The starting design is an 81-residue helical minibinder that sits with its second and third helices against a cytochrome c5 family protein from Sedimenticola sp. Every structure and outcome here comes from a predictive model, and none has been measured.

Target sequence: MKKTIIALAAAGMVVFGMNAQARSGEDIYKTVCKNCHDAPMAAGVMAPEIGNKEQWAPRIAKGKDALYDVALHGSKVNPAMVARGTCADCSDDELKAAVDYMIDKSK

Starting design: GLDPDDPEIRRLMREYERLMRWIRRHAPEEARNTERRTRDAYEAGEMTPQMFRGVVFTLRLLVRAIRRLRRARGEPPDDDQ

Backbone model:
């Protein structure tokens, strides 16, 4: 009898957790990263512009882990690329998903 | 390199310090990381005016993002101290 009440409470907590899904890399890009990584601002802040294969090729060649590190901790080359890309509420997985989106569009 | 006698650079340095002071108060880990990387580029002579304009632009975006998050959490408005 009392086990049924506990199961309902646990199921309710799981439902809340499932409803709080991570945002897609595309959504994070469009709401945050685009401010600096899309034309025309990319040239102004010396950021690699999404879709620009020439700019992205050497960065992609360093490997995904290096690109994730830049997104999480900032660039050692360009201090304008701050840690977490100005996203105050992104998770690490959301930032990595945004990097994956930019790579997919720029290879 | 940055020319400290250039009026644009002096204005950008003042804005950088104002923004960084605010960020140190509200996001100290992010402030430490940004300051370290900015200082390292400046001391190495690698900071150009274009790069520094980019740094200041990015800090404005960061302050705006943190203010939005604080408002969503019900925190009191800041007074730009």
């Amino acid at each position: 009898m009392k086990k049924t009440i506990i199961a309902l409470a646990a199921a309710g907590m799981v439902v809340f957790g499932m409803n709080a899904q991570a945002r897609s890399g595309e959504d994070i890009y469009k709401t945050v990263c685009k401010n600096c990584h899309d034309a025309p601002m990319a040239a102004g802040v010396m950021a690699p512009e999404i879709g620009n294969k020439e700019q992205w090729a050497p960065r992609i060649a360093k490997g995904k882990d290096a690109l994730y590190d830049v997104a999480l901790h900032g660039s050692k080359v360009n201090p304008a690329m701050v840690a977490r890309g100005t996203c105050a509420d992104c998770s690490d997985d959301e930032l990595k998903a945004a990097v994956d989106y930019m790579i997919d569009k720029s290879k | 390199g940055l020319d400290p006698d250039d009026p644009e650079i002096r204005r950008l340095m003042r804005e950088y310090e104002r923004l960084m002071r605010w960020i140190r108060r509200h996001a100290p880990e992010e402030a430490r990381n940004t300051e370290r990387r900015t200082r390292d580029a400046y001391e190495a002579g690698e900071m150009t005016p274009q790069m520094f304009r980019g740094v200041v632009f990015t800090l404005r975006l960061l302050v705006r993002a943190i203010r939005r998050l604080r408002r969503a959490r019900g925190e009191p408005p800041d007074d730009d101290q």

Helix 3 supplies most of the interface. Its Q50 and T58 hydrogen-bond to the backbone of target A43 and A80, respectively, while its M51 and V55 rest against target P79. Further along, binder F57 meets target C36 and M41, binder L61 meets target N35 and T86, and binder L69 reaches target A88. From helix 2, A41 also touches target P79, and R37 hydrogen-bonds to the backbone of target H73. Each candidate is made from the working design, the best so far, and compared with it.

## Candidate 1: L61->F

With L61->F, predicted binding is weaker. The leucine on helix 3 spans target N35 and T86, whereas phenylalanine keeps only N35. A flat, rigid ring probably fits between these residues less well than a branched aliphatic side chain, so leucine stays.

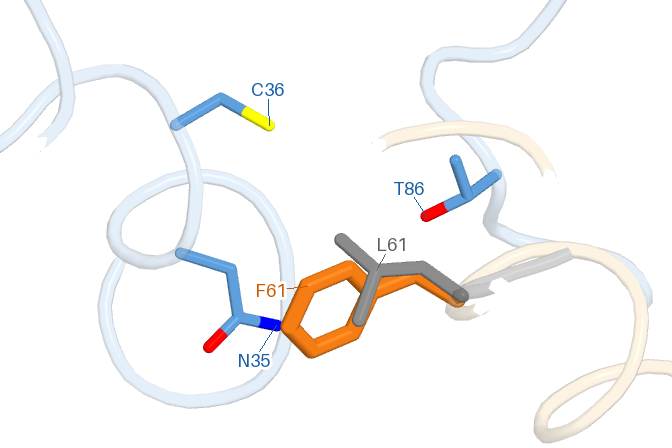
L61->F beside target N35, C36 and T86, with the old side chain gray, the new one orange and target residues blue. Each close-up shows one of several predicted models, with close polar atoms joined by dashes; the text follows the consensus of the predictions, so the two can differ.

## Candidate 2: F57->W

The F57->W candidate is predicted to bind worse. On helix 3, phenylalanine lies against target C36 and M41. Tryptophan keeps M41 but trades C36 for V45, which suggests that the larger ring cannot settle in the same place. The working design is unchanged.

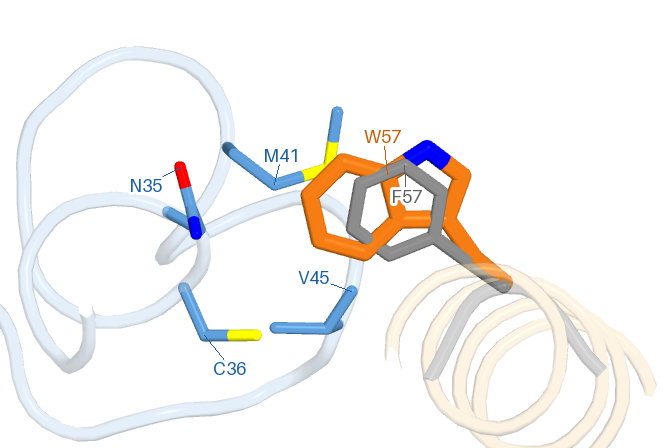
F57->W with target N35, C36, M41 and V45.

## Candidate 3: A41->V and L62->Q

Together, A41->V and L62->Q have a positive predicted effect. Valine on helix 2 touches target P79 as alanine does, but offers the proline ring more nonpolar surface. On helix 3, leucine only grazes target T86, and glutamine is similarly loose against target V82 and T86. Binder M51 also gains contact with target N78.

A snugger fit around the proline's loop may explain the gain, though neither mutation is tested alone. Both enter the working design.

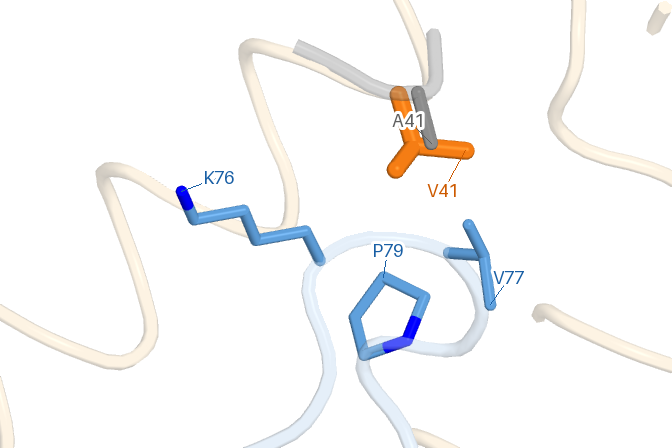
A41->V near target K76, V77 and P79.

## Candidate 4: M47->R and L61->A

Combining M47->R with L61->A makes the design far less likely to bind, by the model. Beforehand, M47 sits in a binder loop just brushing target P79, and L61 bridges target N35 and T86. The candidate cannot be placed reliably on the target, so its contacts are unknown. Alanine may be too short to form that bridge, or the new charge may be at fault. Neither mutation is kept.

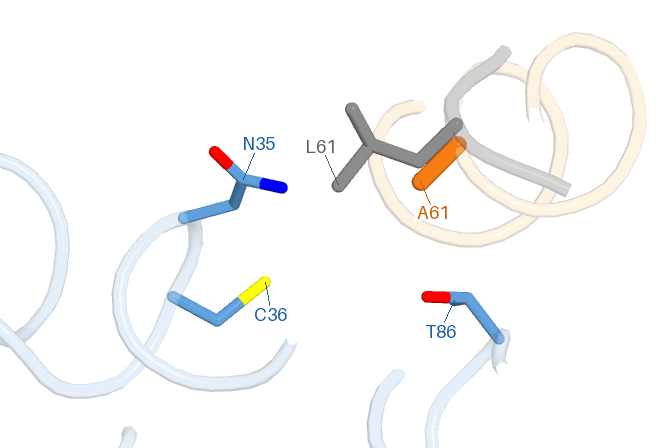
L61->A, with the candidate overlaid on the earlier design's pose, beside target N35, C36 and T86.

## Candidate 5: M51->S

M51->S is predicted to be very harmful. Methionine reaches from helix 3 to target N78 and P79, while serine leaves both and makes only glancing contact with target M46. Binder Q50 also loses a hydrogen bond that it makes to the backbone of target G44 in the working design. The loop seems to need a long, nonpolar partner here, and methionine stays.

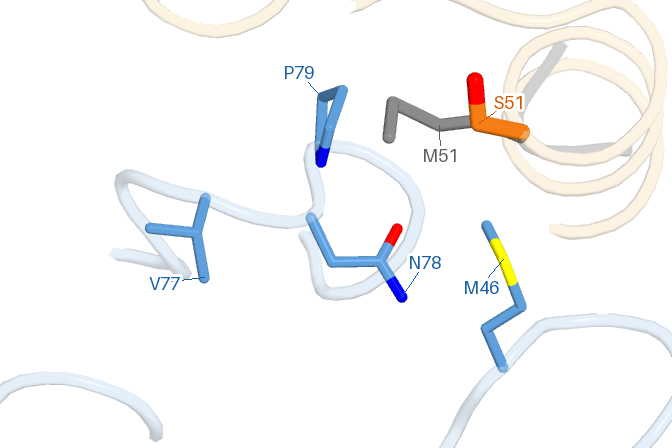
M51->S among target M46, V77, N78 and P79.

## Candidate 6: V41->E

After V41->E, predicted binding is much weaker. Glutamate still touches target P79, but binder M51 loses target N78. Binder R37 gains a hydrogen bond to the backbone of target S75, and binder Q62 settles against target T86, yet these do not compensate. A plausible cost is that a charged group gives up water to sit beside a nonpolar ring. Valine is retained.

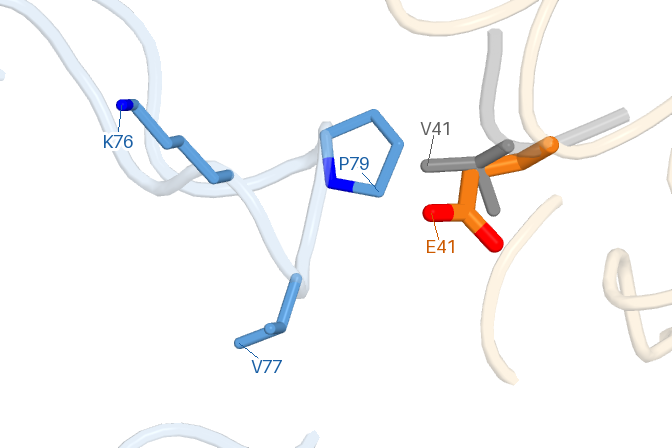
V41->E next to target K76, V77 and P79.

## Candidate 7: N33->I

The design with N33->I is predicted to bind better. Asparagine on helix 2 hardly reaches target H73 and A83, whereas isoleucine makes firm contact with A83. Nearby, binder R37 shifts from target G74 to K76 and P79. A hydrocarbon side chain probably suits the alanine's methyl group better than an amide does, and isoleucine generally fits a helix better than asparagine. The mutation joins the working design.

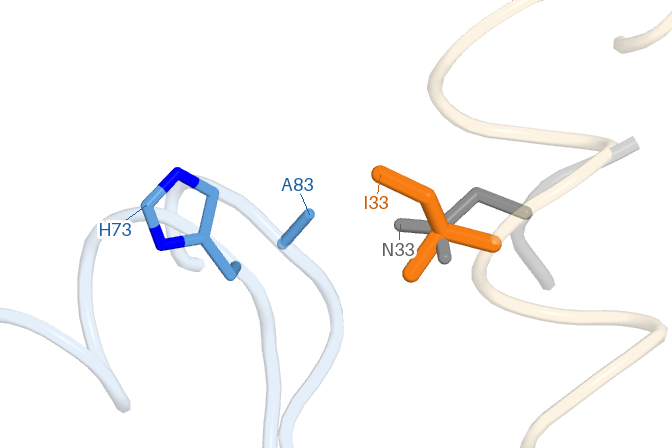
N33->I with target H73 and A83.

## Candidate 8: Q62->Y

For Q62->Y, the predicted effect is strongly negative. Glutamine now rests against target T86 in the working design, and tyrosine does the same, while binder R37 loses target P79. The bulky ring may disturb how the helices sit, but the contacts do not fully explain so large a drop. Glutamine stays.

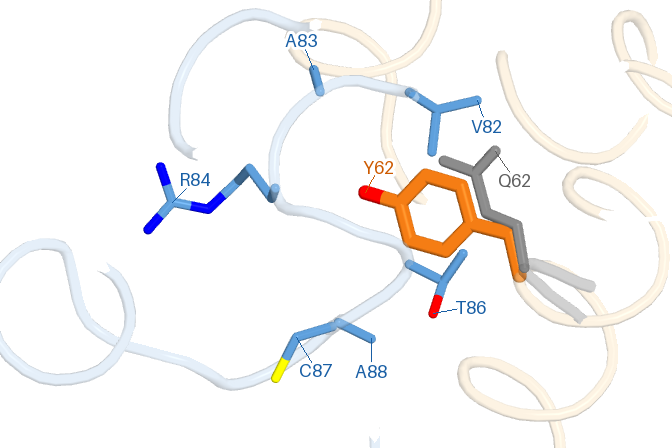
Q62->Y alongside target V82, A83, R84, T86, C87 and A88.

## Candidate 9: Q62->M and L69->K

Q62->M with L69->K, both on helix 3, gives weaker predicted binding. Methionine contacts target V82 in place of T86. Lysine keeps the leucine's contacts with target A88 and D89 and adds a hydrogen bond to the A88 backbone, while binder R37 again loses target P79. The added bond does not rescue the pair, although either mutation could carry the cost. Both are dropped.

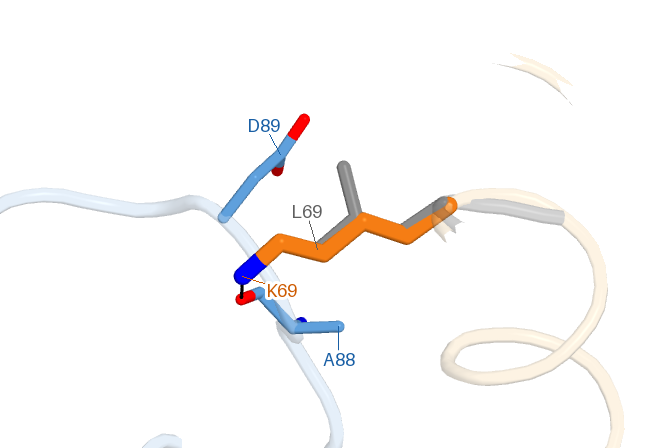
L69->K beside target A88 and D89.

## Candidate 10: L59->R and R64->N

The pair L59->R and R64->N is predicted to be harmful. Neither helix 3 position has a lasting target contact beforehand, and position 64 still has none. The new arginine hydrogen-bonds to the backbone of target P79 and leans on V82. However, binder I33, R37 and T58 lose target A83, P79 and V82, respectively. The arginine may gain its place by displacing its neighbors, and the pair is not kept.

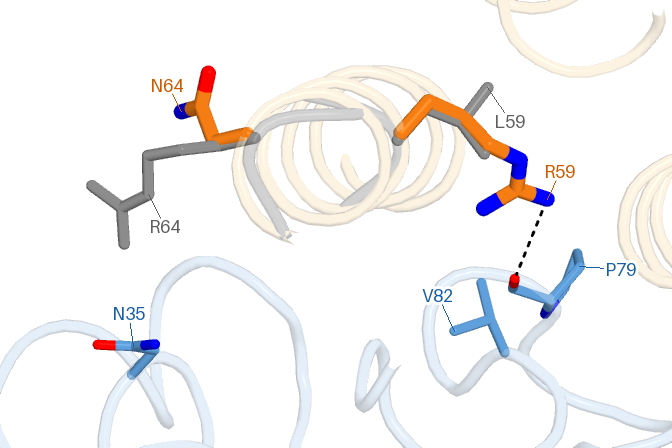
L59->R and R64->N with target N35, P79 and V82.

## Candidate 11: M51->N

With M51->N, the design is predicted to bind far worse. Asparagine lies against target M46 instead of N78 and P79. Binder R37 loses target P79 too, and binder Q50 loses its bond to target G44. As with serine, a shorter polar side chain abandons the proline's loop, supporting the inference that methionine's reach and nonpolar character matter. Methionine remains.

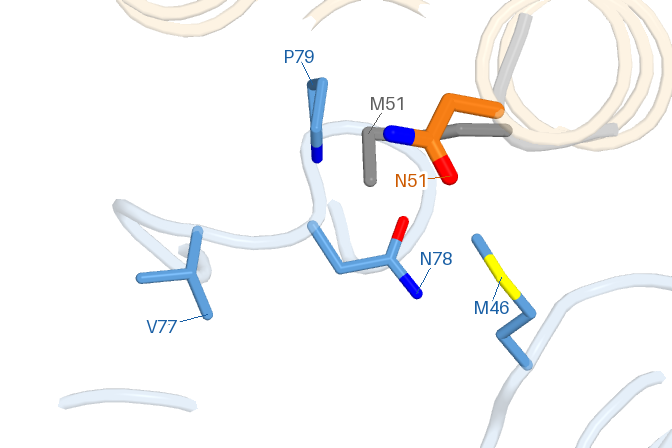
M51->N amid target M46, V77, N78 and P79.

## Candidate 12: I23->L

I23->L leaves the design less likely to bind, by the model. This position lies on helix 1, and neither side chain consistently touches the target, so the contacts offer no explanation. The change in branching might affect the binder's own fold. Isoleucine is kept.

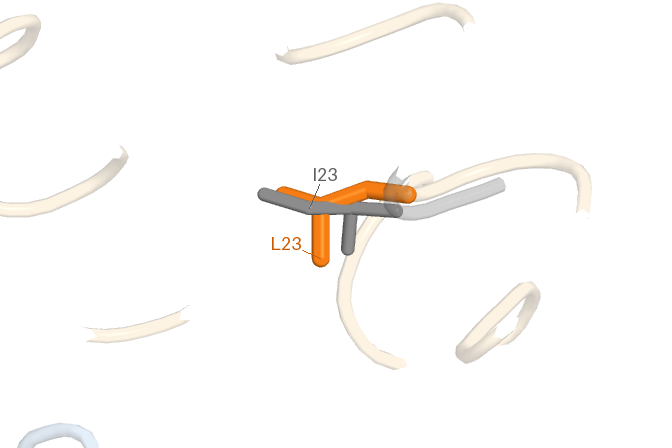
I23->L, with no target residue near enough to be drawn.

## Candidate 13: V41->Y and F57->L

When V41->Y accompanies F57->L, predicted binding is far weaker. Tyrosine keeps target P79, adds V77 and hydrogen-bonds to the backbone of K76 and V77. Leucine retains only target M41, where phenylalanine in the working design covers C36, M41 and V45.

Binder R37 gains a backbone hydrogen bond to target G74 and contact with S75, but leaves P79. Binder M51 and L61 lose target N78 and N35, respectively. Too much bulk at one position, too little at the other, or both may be responsible. The working design stands.

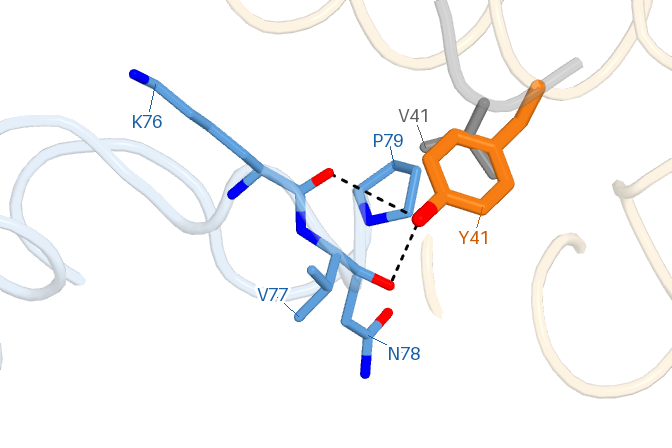
V41->Y against target K76, V77, N78 and P79.

## Candidate 14: L59->F

L59->F has a large negative predicted effect. Unlike leucine, phenylalanine makes steady contact with target V82, but binder R37 loses target P79 and binder M51 loses target N78. Both larger replacements at this position reach the target at the expense of existing contacts, which suggests crowding. Leucine stays.

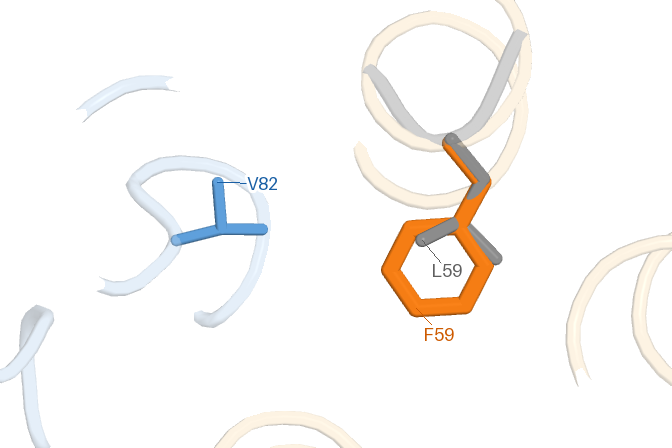
L59->F near target V82, with the old binder overlaid on the new pose.

## Candidate 15: Q50->L and A65->S

The candidate carrying Q50->L and A65->S is predicted to bind worse. Leucine touches target G44 and M46 but cannot make glutamine's side-chain hydrogen bonds to the A43 and G44 backbone. Further along helix 3, serine bonds to the backbone of target T86 and A88, which alanine only skims. The lost bonds may matter more than the new ones, though the two effects cannot be separated. Neither mutation is adopted.

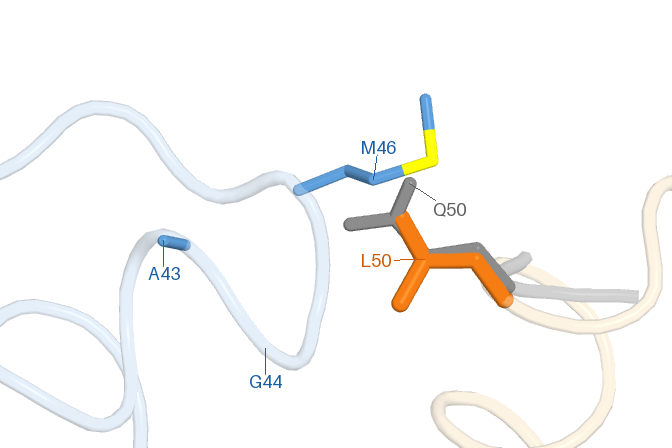
Q50->L beside target A43, G44 and M46.

## Candidate 16: L69->R

For L69->R, the predicted effect is negative. Leucine contacts target A88 and D89. Arginine keeps A88 and bonds to its backbone, but loses D89 despite their opposite charges, and binder R37 loses target P79. As in the lysine candidate, no salt bridge appears, so a nearby acidic residue seems insufficient reason to add a positive charge. Leucine is retained.

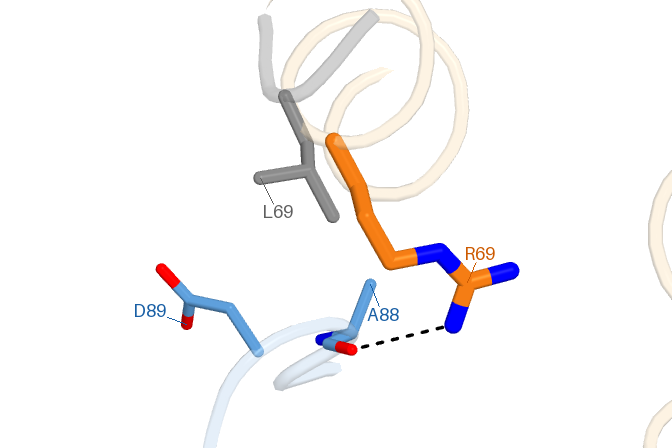
L69->R with target A88 and D89.

## What the target wants

The best design overall is candidate 7, which carries N33->I, A41->V and L62->Q. It is predicted to bind far better than the starting design, and its interface is modelled with confidence.

Final design: GLDPDDPEIRRLMREYERLMRWIRRHAPEEARITERRTRDVYEAGEMTPQMFRGVVFTLRLQVRAIRRLRRARGEPPDDDQ

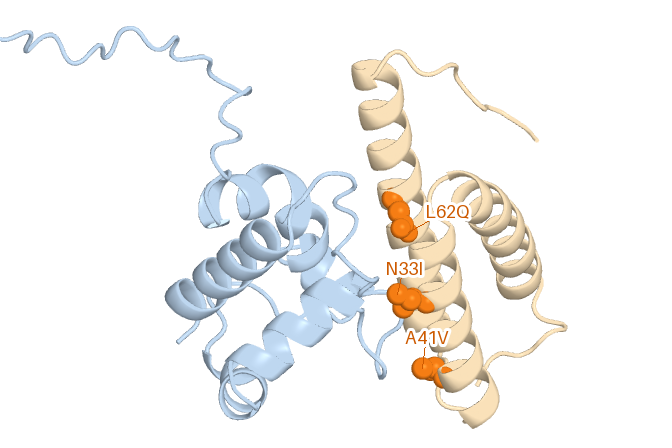
The whole final complex, with the target pale blue, the binder pale orange and the side chains that differ from the start as orange spheres.

The predictions favor nonpolar side chains around target P79: a compact valine at binder position 41 and a long methionine at 51, alongside binder V55. Binder R37 and T58 tie into the target backbone, although neither they nor V55 are varied here. Isoleucine at binder position 33 extends the nonpolar contact to target A83 and is the only mutation with a predicted benefit shown on its own.

Along helix 3, the model prefers a hydrogen-bonding glutamine at 50, phenylalanine at 57 against target C36, M41 and V45, and leucine at 61 and 69. Glutamine at 62 rests against target T86, though its own contribution is uncertain.

The predictions disfavor short polar residues at binder position 51, a negative charge at 41, a positive charge at 69 and bulkier side chains at 57, 59, 61 or 62. They also caution against pursuing hydrogen bonds for their own sake, since several candidates add one, lose contact around target N78 and P79, and are predicted to bind worse.